# A nanobody against the N-terminal helix of HypA

An aspartate projects from the N-terminal helix of HypA, a hydrogenase maturation factor from Thermoanaerobacterales, placing a negative charge beside a run of hydrophobic side chains. This site was the target of a nanobody. All structures and statements about binding here came from calculation, not experiment.

Target sequence: MHELSIAANILDIVLNEISSGNYKRITGLDIIIGDLSGVVGDNVKYYFEMLSRDTPAWDATMTFEYKKSKFRCNSCEKIYERDSFSILCPYCNSGGTVVESYTSLYIESIEVE

Starting nanobody: QVQLQESGGGLVQPGGSLRLSCSASGSTSSVKILGWYRQALGKQRELVANIFGSGLTFYIDSVKGRFTISRDNAKNMVYLQMNSLKPEDTAVYFCNANPSSKRRQVSLDFYWGQGTQVTVSS

Modelled complex:
């Protein structure tokens, strides 16, 4: 559901780029996903393929890169990235505070014909 | 903020028709994609149809040829014309709006209506 609406927004953006740039079709999309956005790239890909079937973006190759937020340990003050769902410092196992937060999703590049 | 309000639901016999309406109010100039979703009892909410700012439409296979989504930008309305209704179309139907994304930053905010019940039974 959440990723379906996101895929629809992505499709809207790329269709506007086709119209504005007078391109024939979209062949590829490079997507950056903030690791604190809660977005699963494979789900976005699945819904994008469904929504784009009868559009100039059909069969476009989607690639995802997760941009990792940075935390500072409240105890040892070292900067670390989250290694899954844990926000604990990998050096001392204390909690951390986010210092660079990536919560958004954006299209890094659009490949066209 | 955008507020969405559905209307037009009701009880109808198999083979019948209904037209759902959804009015949008508030910051409606920021809305690019409108859609209809439905949720049958005990099931997850599913997409039924979308209409994009470009006028492009999408329908799930089970409603293709029977349902038509349209929009009236002057009245800030979106419609779902439902023909040849089947019992499996019974669900609460929700209007959905996606705001404009900023260039290539994809919006993660979405607006929903309260829902309108459609019941198809003999």
């Amino acid at each position: 559901m959440h990723e379906l609406s996101i895929a629809a927004n992505i499709l809207d953006i790329v269709l506007n780029e086709i119209s504005s740039g007078n391109y024939k079709r979209i062949t590829g999309l490079d997507i950056i996903i903030g690791d604190l956005s809660g977005v699963v790239g494979d789900n976005v890909k699945y819904y994008f393929e469904m929504l784009s079937r009868d559009t100039p973006a059909w069969d476009a190759t989607m690639t995802f890169e997760y941009k990792k937020s940075k935390f500072r340990c409240n105890s040892c003050e070292k900067i670390y990235e989250r290694d899954s769902f844990s926000i604990l410092c990998p050096y001392c196992n204390s909690g951390g505070t986010v210092v660079e937060s990536y919560t958004s999703l954006y299209i890094e590049s659009i490949e066209v014909e | 903020q955008v507020q969405l309000q559905e209307s037009g639901g009701g009880l109808v016999q198999p083979g019948g028709s209904l037209r759902l309406s959804c009015s949008a109010s508030g910051s409606t100039s920021s809305v690019k994609i409108l859609g209809w979703y439905r949720q049958a009892l005990g099931k997850q909410r599913e997409l039924v149809a979308n209409i994009f700012g470009s006028g492009l439409t999408f329908y799930i296979d089970s409603v293709k040829g029977r349902f038509t989504i349209s929009r009236d930008n002057a009245k800030n309305m979106v419609y779902l014309q439902m023909n040849s209704l089947k019992p499996e179309d019974t669900a609460v139907y929700f209007c959905n709006a996606n705001p404009s994304s900023k260039r290539r930053q994809v919006s993660l905010d979405f607006y929903w209506g309260q829902g309108t019940q459609v019941t198809v039974s003999s």

Residues are numbered sequentially along each chain, without an antibody numbering scheme. In the starting model, CDR1 and CDR2 met the target around that aspartate, D12. Framework residues covered the target's M1 and L4, while CDR3 ran between the helix and the strand carrying the target's L105 and I107.

## 1. I33Y, G53Y and V106M

Together, I33Y, G53Y and V106M greatly reduced predicted binding. In CDR1, I33 had rested on the target's A8 and D12, and in CDR2, G53 had grazed D12. V106 of CDR3 had packed against the target's I10 and L105. All three replacements were larger, so crowding was plausible, but no reliable complex emerged to show where.

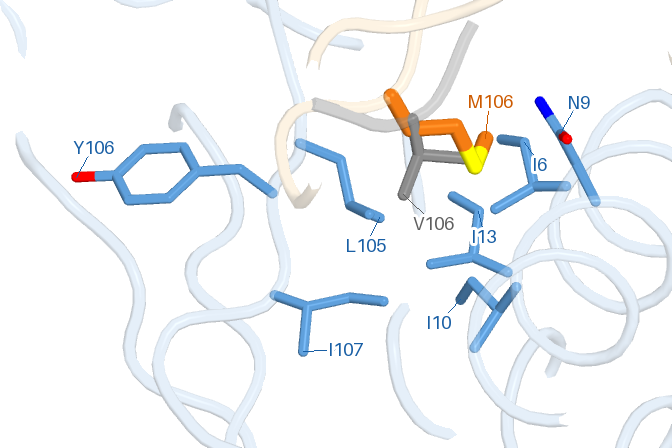
V106M near the target's I10, L105 and I107, with the old side chain gray, the new one orange and target residues blue. Throughout, dashed lines are the polar contacts of just the one model drawn; the text counts only contacts that most of the models share.

## 2. F52P

Computed binding went down sharply with F52P. This CDR2 phenylalanine had covered the target's A8, L11 and D12, and without it the nanobody could not be placed with confidence. Proline offers far less surface and may also have strained the backbone.

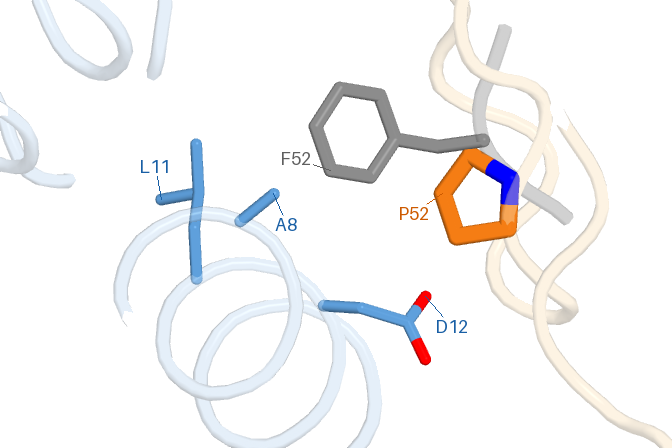
F52P with the target's A8, L11 and D12.

## 3. F58S, S107A and F110Y

The combination of F58S, S107A and F110Y scored far below the starting design. F58 in CDR2 had lain on the target's M50 and L51. In CDR3, the backbone of S107 had hydrogen-bonded to the target's N9, and F110 had covered its S5 and I6. Both aromatic sites became more polar, but with no dependable model the cause stayed open.

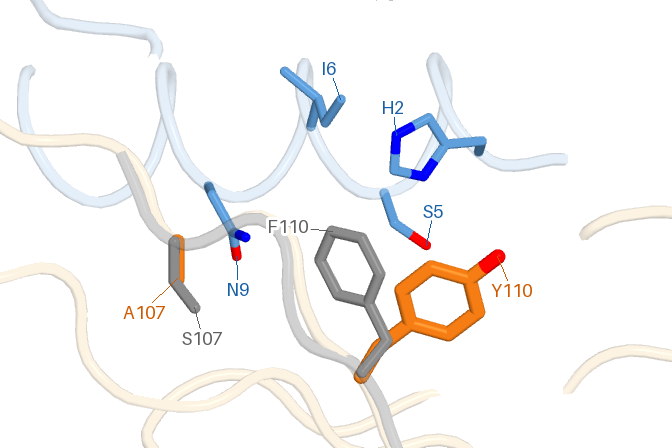
F110Y and S107A near the target's H2, S5, I6 and N9.

## 4. F52A

F52A brought a large predicted loss, with no trustworthy binding geometry. Alanine removes the ring without imposing proline's backbone restrictions. The two results together suggested that the ring's coverage of the target's A8, L11 and D12 mattered in itself.

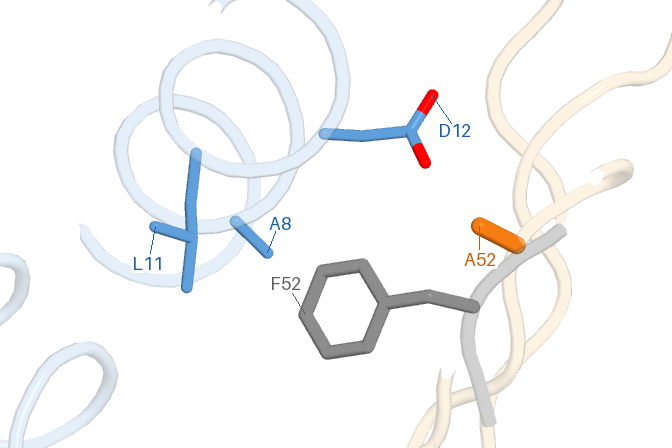
F52A beside the target's A8, L11 and D12.

## 5. I33A

Predicted binding was reduced by I33A. The shorter CDR1 side chain still touched the target's D12 but no longer reached A8, and the binder's N98 lost its contacts with the target's N9. New hydrogen bonds from the binder's Y37 and G53 apparently did not compensate.

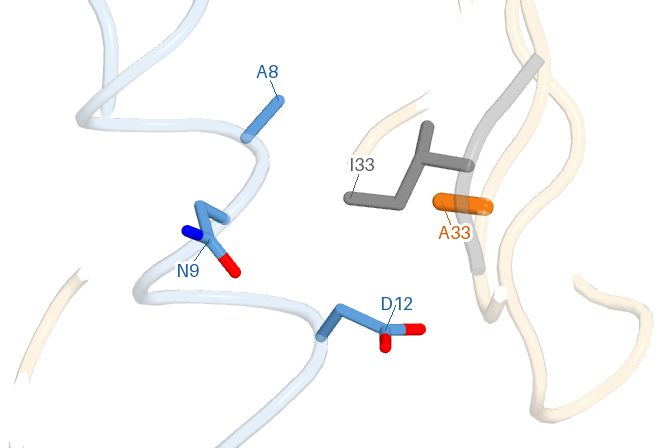
I33A facing the target's A8, N9 and D12.

## 6. R103G

R103G improved predicted binding and was carried forward. Both arginine and glycine at this CDR3 position only brushed the target's I13. Elsewhere, the binder's R104 gained a hydrogen bond to the backbone of the target's E108, and F110 reached the target's H2. Glycine may have let the loop settle more comfortably.

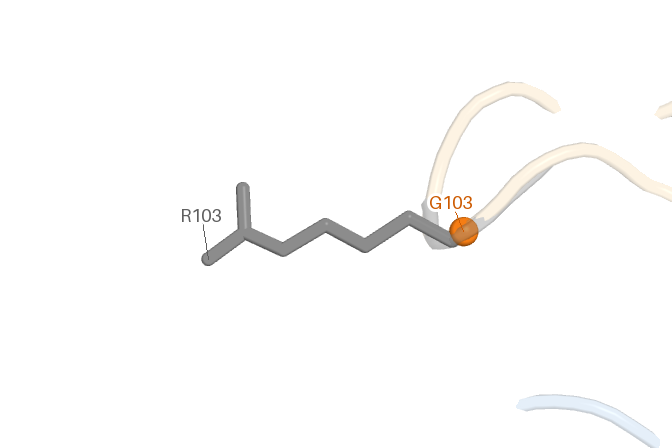
R103G, with no target residue near enough to be drawn.

## 7. F58T, R104F and F110L

With F58T, R104F and F110L, computed binding fell far below the best design so far. T58 scarcely reached the target's L51 and left M50 uncovered. In CDR3, F104 kept the backbone hydrogen bond to the target's I107 but could not replace arginine's salt bridge to E17. L110 retained the target's S5 while losing H2 and I6. Any of these losses could have contributed.

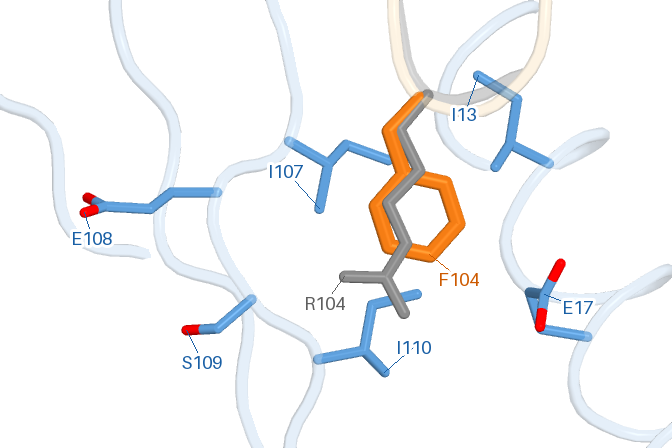
R104F among the target's I13, E17, I107 and I110.

## 8. I33M, L56R and V106K

I33M, L56R and V106K were expected to hurt badly as a set, and gave no credible complex. Methionine replaced the isoleucine over the target's A8 and D12, and arginine replaced a CDR2 leucine lightly touching its L15 and T55. Lysine put a charge where valine had met the target's I10, L105 and I107. Burying a charge is usually costly, though that change was not tested alone.

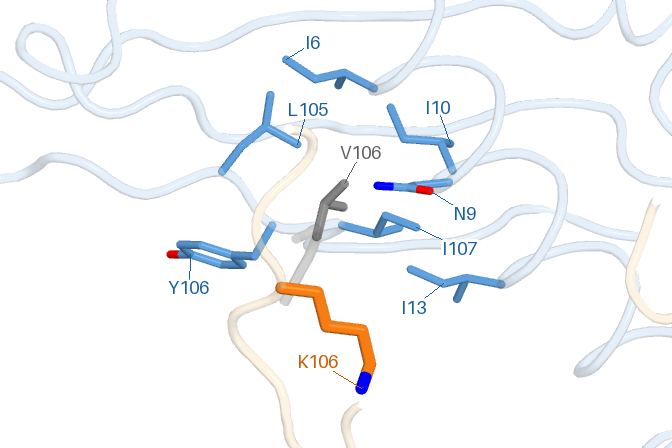
V106K laid onto the earlier design's pose, near the target's I10, L105 and I107.

## 9. K32H

K32H left predicted binding essentially unchanged and was not kept. In the best design so far, this CDR1 lysine only skimmed the target's D12 and N16. Histidine formed a hydrogen bond to D12, but the extra bond brought no evident advantage.

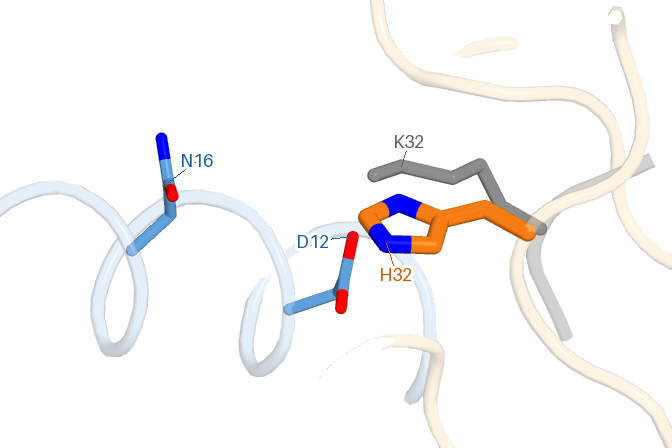
K32H beside the target's D12 and N16.

## 10. R104H

Computed binding went down with R104H. Histidine preserved the backbone pairing with the target's I107 and the packing on I107 and I110. However, the salt bridge to the target's E17 became a hydrogen bond, and the bond to its E108 backbone disappeared. Arginine's reach and dependable positive charge probably suited this spot better.

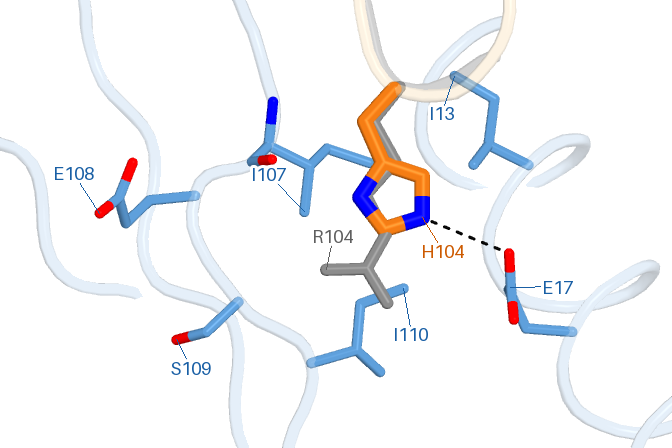
R104H near the target's E17, I107, E108 and I110.

## 11. N98D

N98D caused a large predicted loss. The CDR3 asparagine had hydrogen-bonded to the target's N9 and S5 backbone, and had packed on N9. Aspartate kept only the bond to N9, while the binder's S107 lost its own bond to that residue. Although similar in shape, aspartate cannot donate a side-chain hydrogen bond, and its charge may have been unwelcome here.

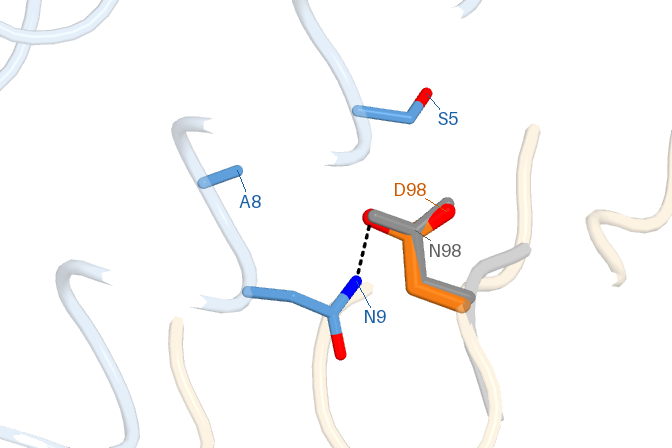
N98D with the target's S5, A8 and N9.

## 12. G53T, S54V and L108I

G53T, S54V and L108I produced a predicted gain, and all three joined R103G in the best design so far. Neither CDR2 position had held a steady contact. Now T53 hydrogen-bonded to the target's D12 and N16, and V54 packed on its L15 and N16. In CDR3, I108 kept the target's I6 and added S37. The binder's N98 gave up two hydrogen bonds. Wider coverage of the helix could explain the gain, but no change was isolated.

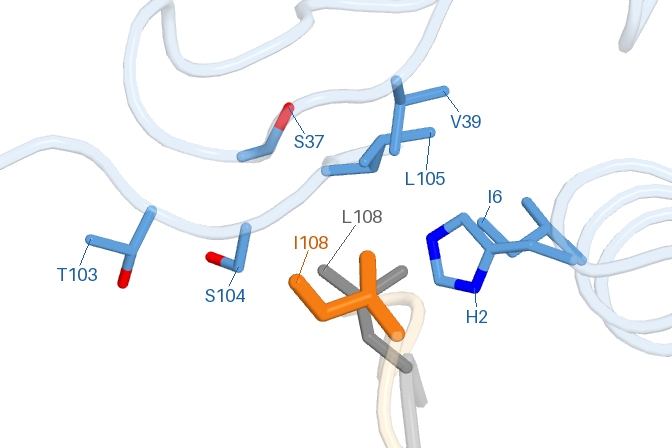
L108I near the target's I6, S37, V39 and L105.

## 13. F52N, P99V and V106I

The variant with F52N, P99V and V106I scored far below the best design so far and had no convincing placement. Asparagine removed the ring that now spanned the target's A8, L11, D12 and L15. P99 had made no lasting contact but may have shaped CDR3, and isoleucine added bulk at position 106. The earlier F52 variants made the missing ring one likely contributor.

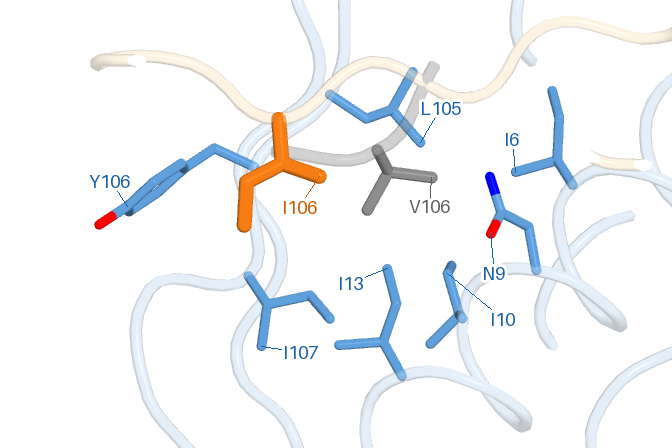
V106I superimposed on the earlier design's pose, with the target's I10, L105 and I107.

## 14. F58D, S101L and R104I

Predicted binding dropped steeply with F58D, S101L and R104I, and the complex could not be modelled reliably. Aspartate was a poor chemical match for the target's M50 and L51, and isoleucine could not form a salt bridge with its E17. S101 in CDR3 had only grazed the target's I13. The separate effects remained unknown.

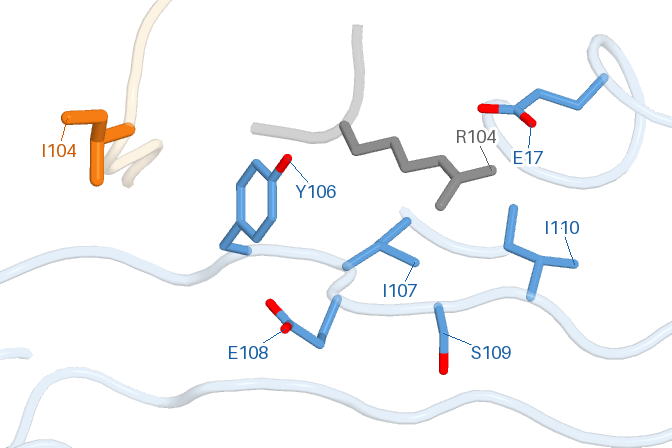
R104I placed on the earlier design's pose, near the target's E17, Y106, I107 and I110.

## 15. S107I

S107I was expected to hurt. Serine and isoleucine both made only marginal contact with the target's I6 and N9, so the added hydrophobic surface found little use. The binder's N98 moved its hydrogen bond to the backbone of the target's S5, and F110 gained the target's I6. These small shifts did not clearly explain the loss.

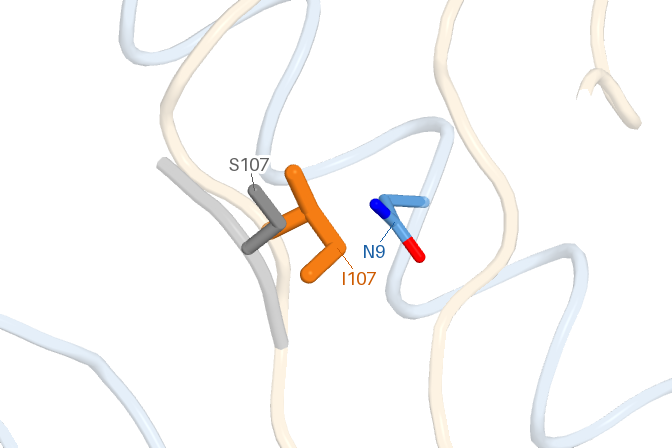
S107I beside the target's N9.

## 16. L34R, F52M and F58D

L34R, F52M and F58D together reduced predicted binding. In CDR1, R34 kept leucine's packing on the target's A8 and D12 and added a salt bridge to D12. M52 held the target's A8, L11 and D12 but lost L15, while D58 hardly met M50 and L51. The binder's T53 also lost its bond to the target's N16. Thinner hydrophobic packing may have outweighed the new charge pair.

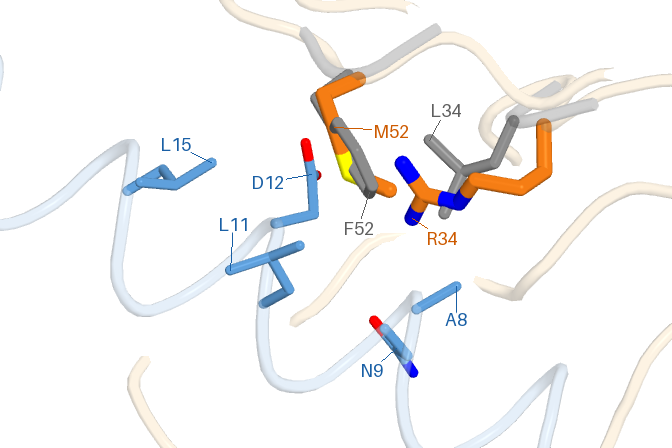
F52M and L34R near the target's A8, L11, D12 and L15.

## 17. L56D, F58L and N96L

Computed binding went down with L56D, F58L and N96L. D56 abandoned leucine's packing on the target's L15 and T55, and L58 kept the target's L51 but not M50. At the base of CDR3, L96 merely packed on the target's S5, to which asparagine had hydrogen-bonded. Each position gave something up, so the loss could not be assigned to one.

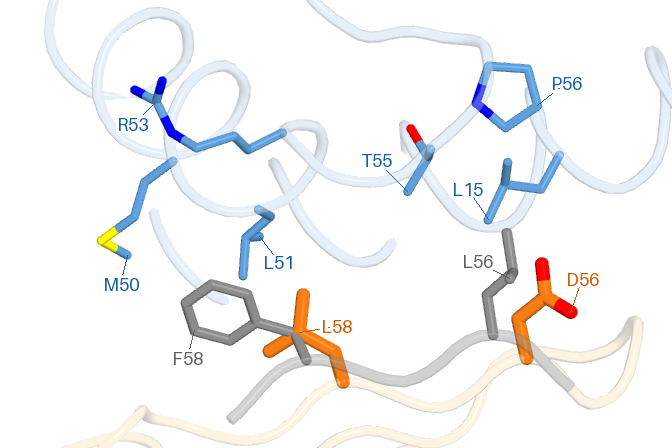
F58L and L56D near the target's L15, M50, L51 and T55.

## 18. V106L

V106L alone gave a large predicted loss. Leucine kept valine's packing and its backbone pairing with the target's L105, and even reached the target's N9 and Y106. Yet in CDR1, K32 lost its bonds to the target's N9 and D12, and L34 lost its packing on D12. The larger side chain may have nudged the whole nanobody, which would fit the poor results of every variant that enlarged position 106.

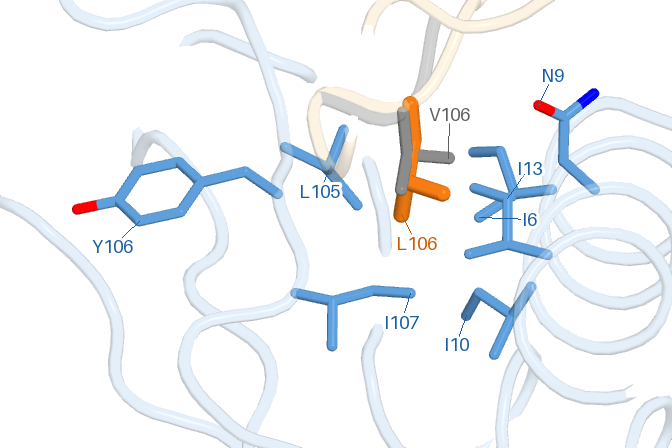
V106L among the target's N9, I10, L105, Y106 and I107.

## 19. N96L, N98Y and S107I

With N96L, N98Y and S107I, predicted binding was about unchanged, and the variant was not kept. Positions 96 and 98 lost their hydrogen bonds to the target's S5. Y98 still packed on the target's N9, and I107 now packed there too and bonded to it through the backbone. Since S107I alone had scored lower, its effect seemed to depend on its neighbours.

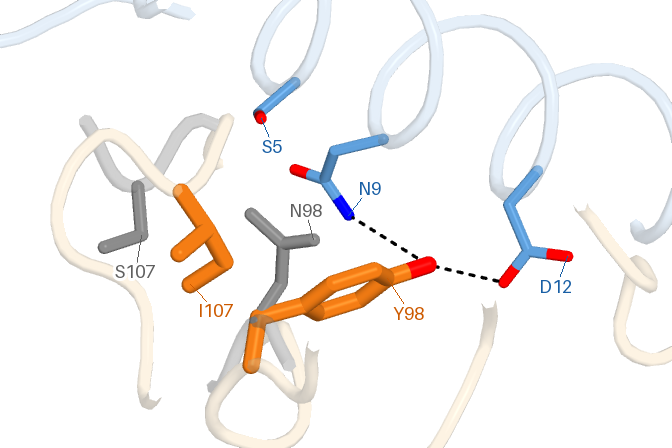
N98Y and S107I near the target's S5, N9 and D12.

## What the predictions favor at this site

The best design overall was variant 12, carrying G53T, S54V, R103G and L108I. It scored far above the starting nanobody, with a moderately confident predicted interface.

Final nanobody: QVQLQESGGGLVQPGGSLRLSCSASGSTSSVKILGWYRQALGKQRELVANIFTVGLTFYIDSVKGRFTISRDNAKNMVYLQMNSLKPEDTAVYFCNANPSSKGRQVSIDFYWGQGTQVTVSS

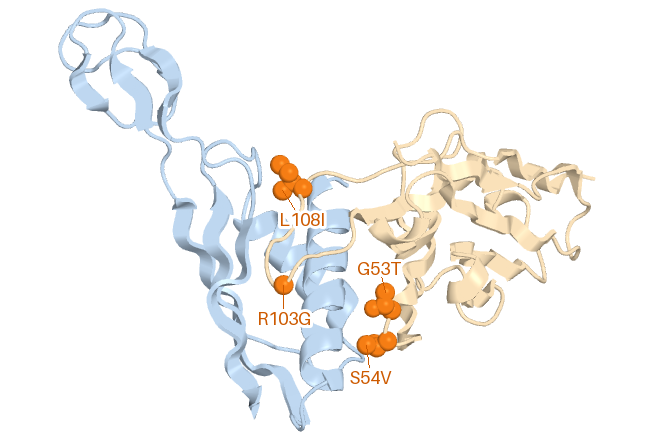
The final complex, with the target pale blue, the binder pale orange and side chains that differ from the start as orange spheres.

Along the helix, the predictions favored a large hydrophobic side chain at binder position 52, best supplied by phenylalanine, over the target's A8, L11 and L15. The binder's V54, L56 and F58 extended this cover towards the target's M50 and L51, though their support came only from combined changes. The target's D12 was met by the binder's K32 and T53, and its S5 by the neutral amides of N96 and N98.

In CDR3, the predictions favored glycine at 103, arginine at 104 to reach the target's E17, and a compact valine at 106. The last two also paired through their backbones with the target's strand, while the binder's I108 and F110 covered the start of the helix.

The changes to avoid were a small residue at 52, alanine at 33, a negative charge at 98, loss of the arginine at 104 and extra bulk at 106. An added contact did not by itself improve predicted binding, particularly when others were lost elsewhere.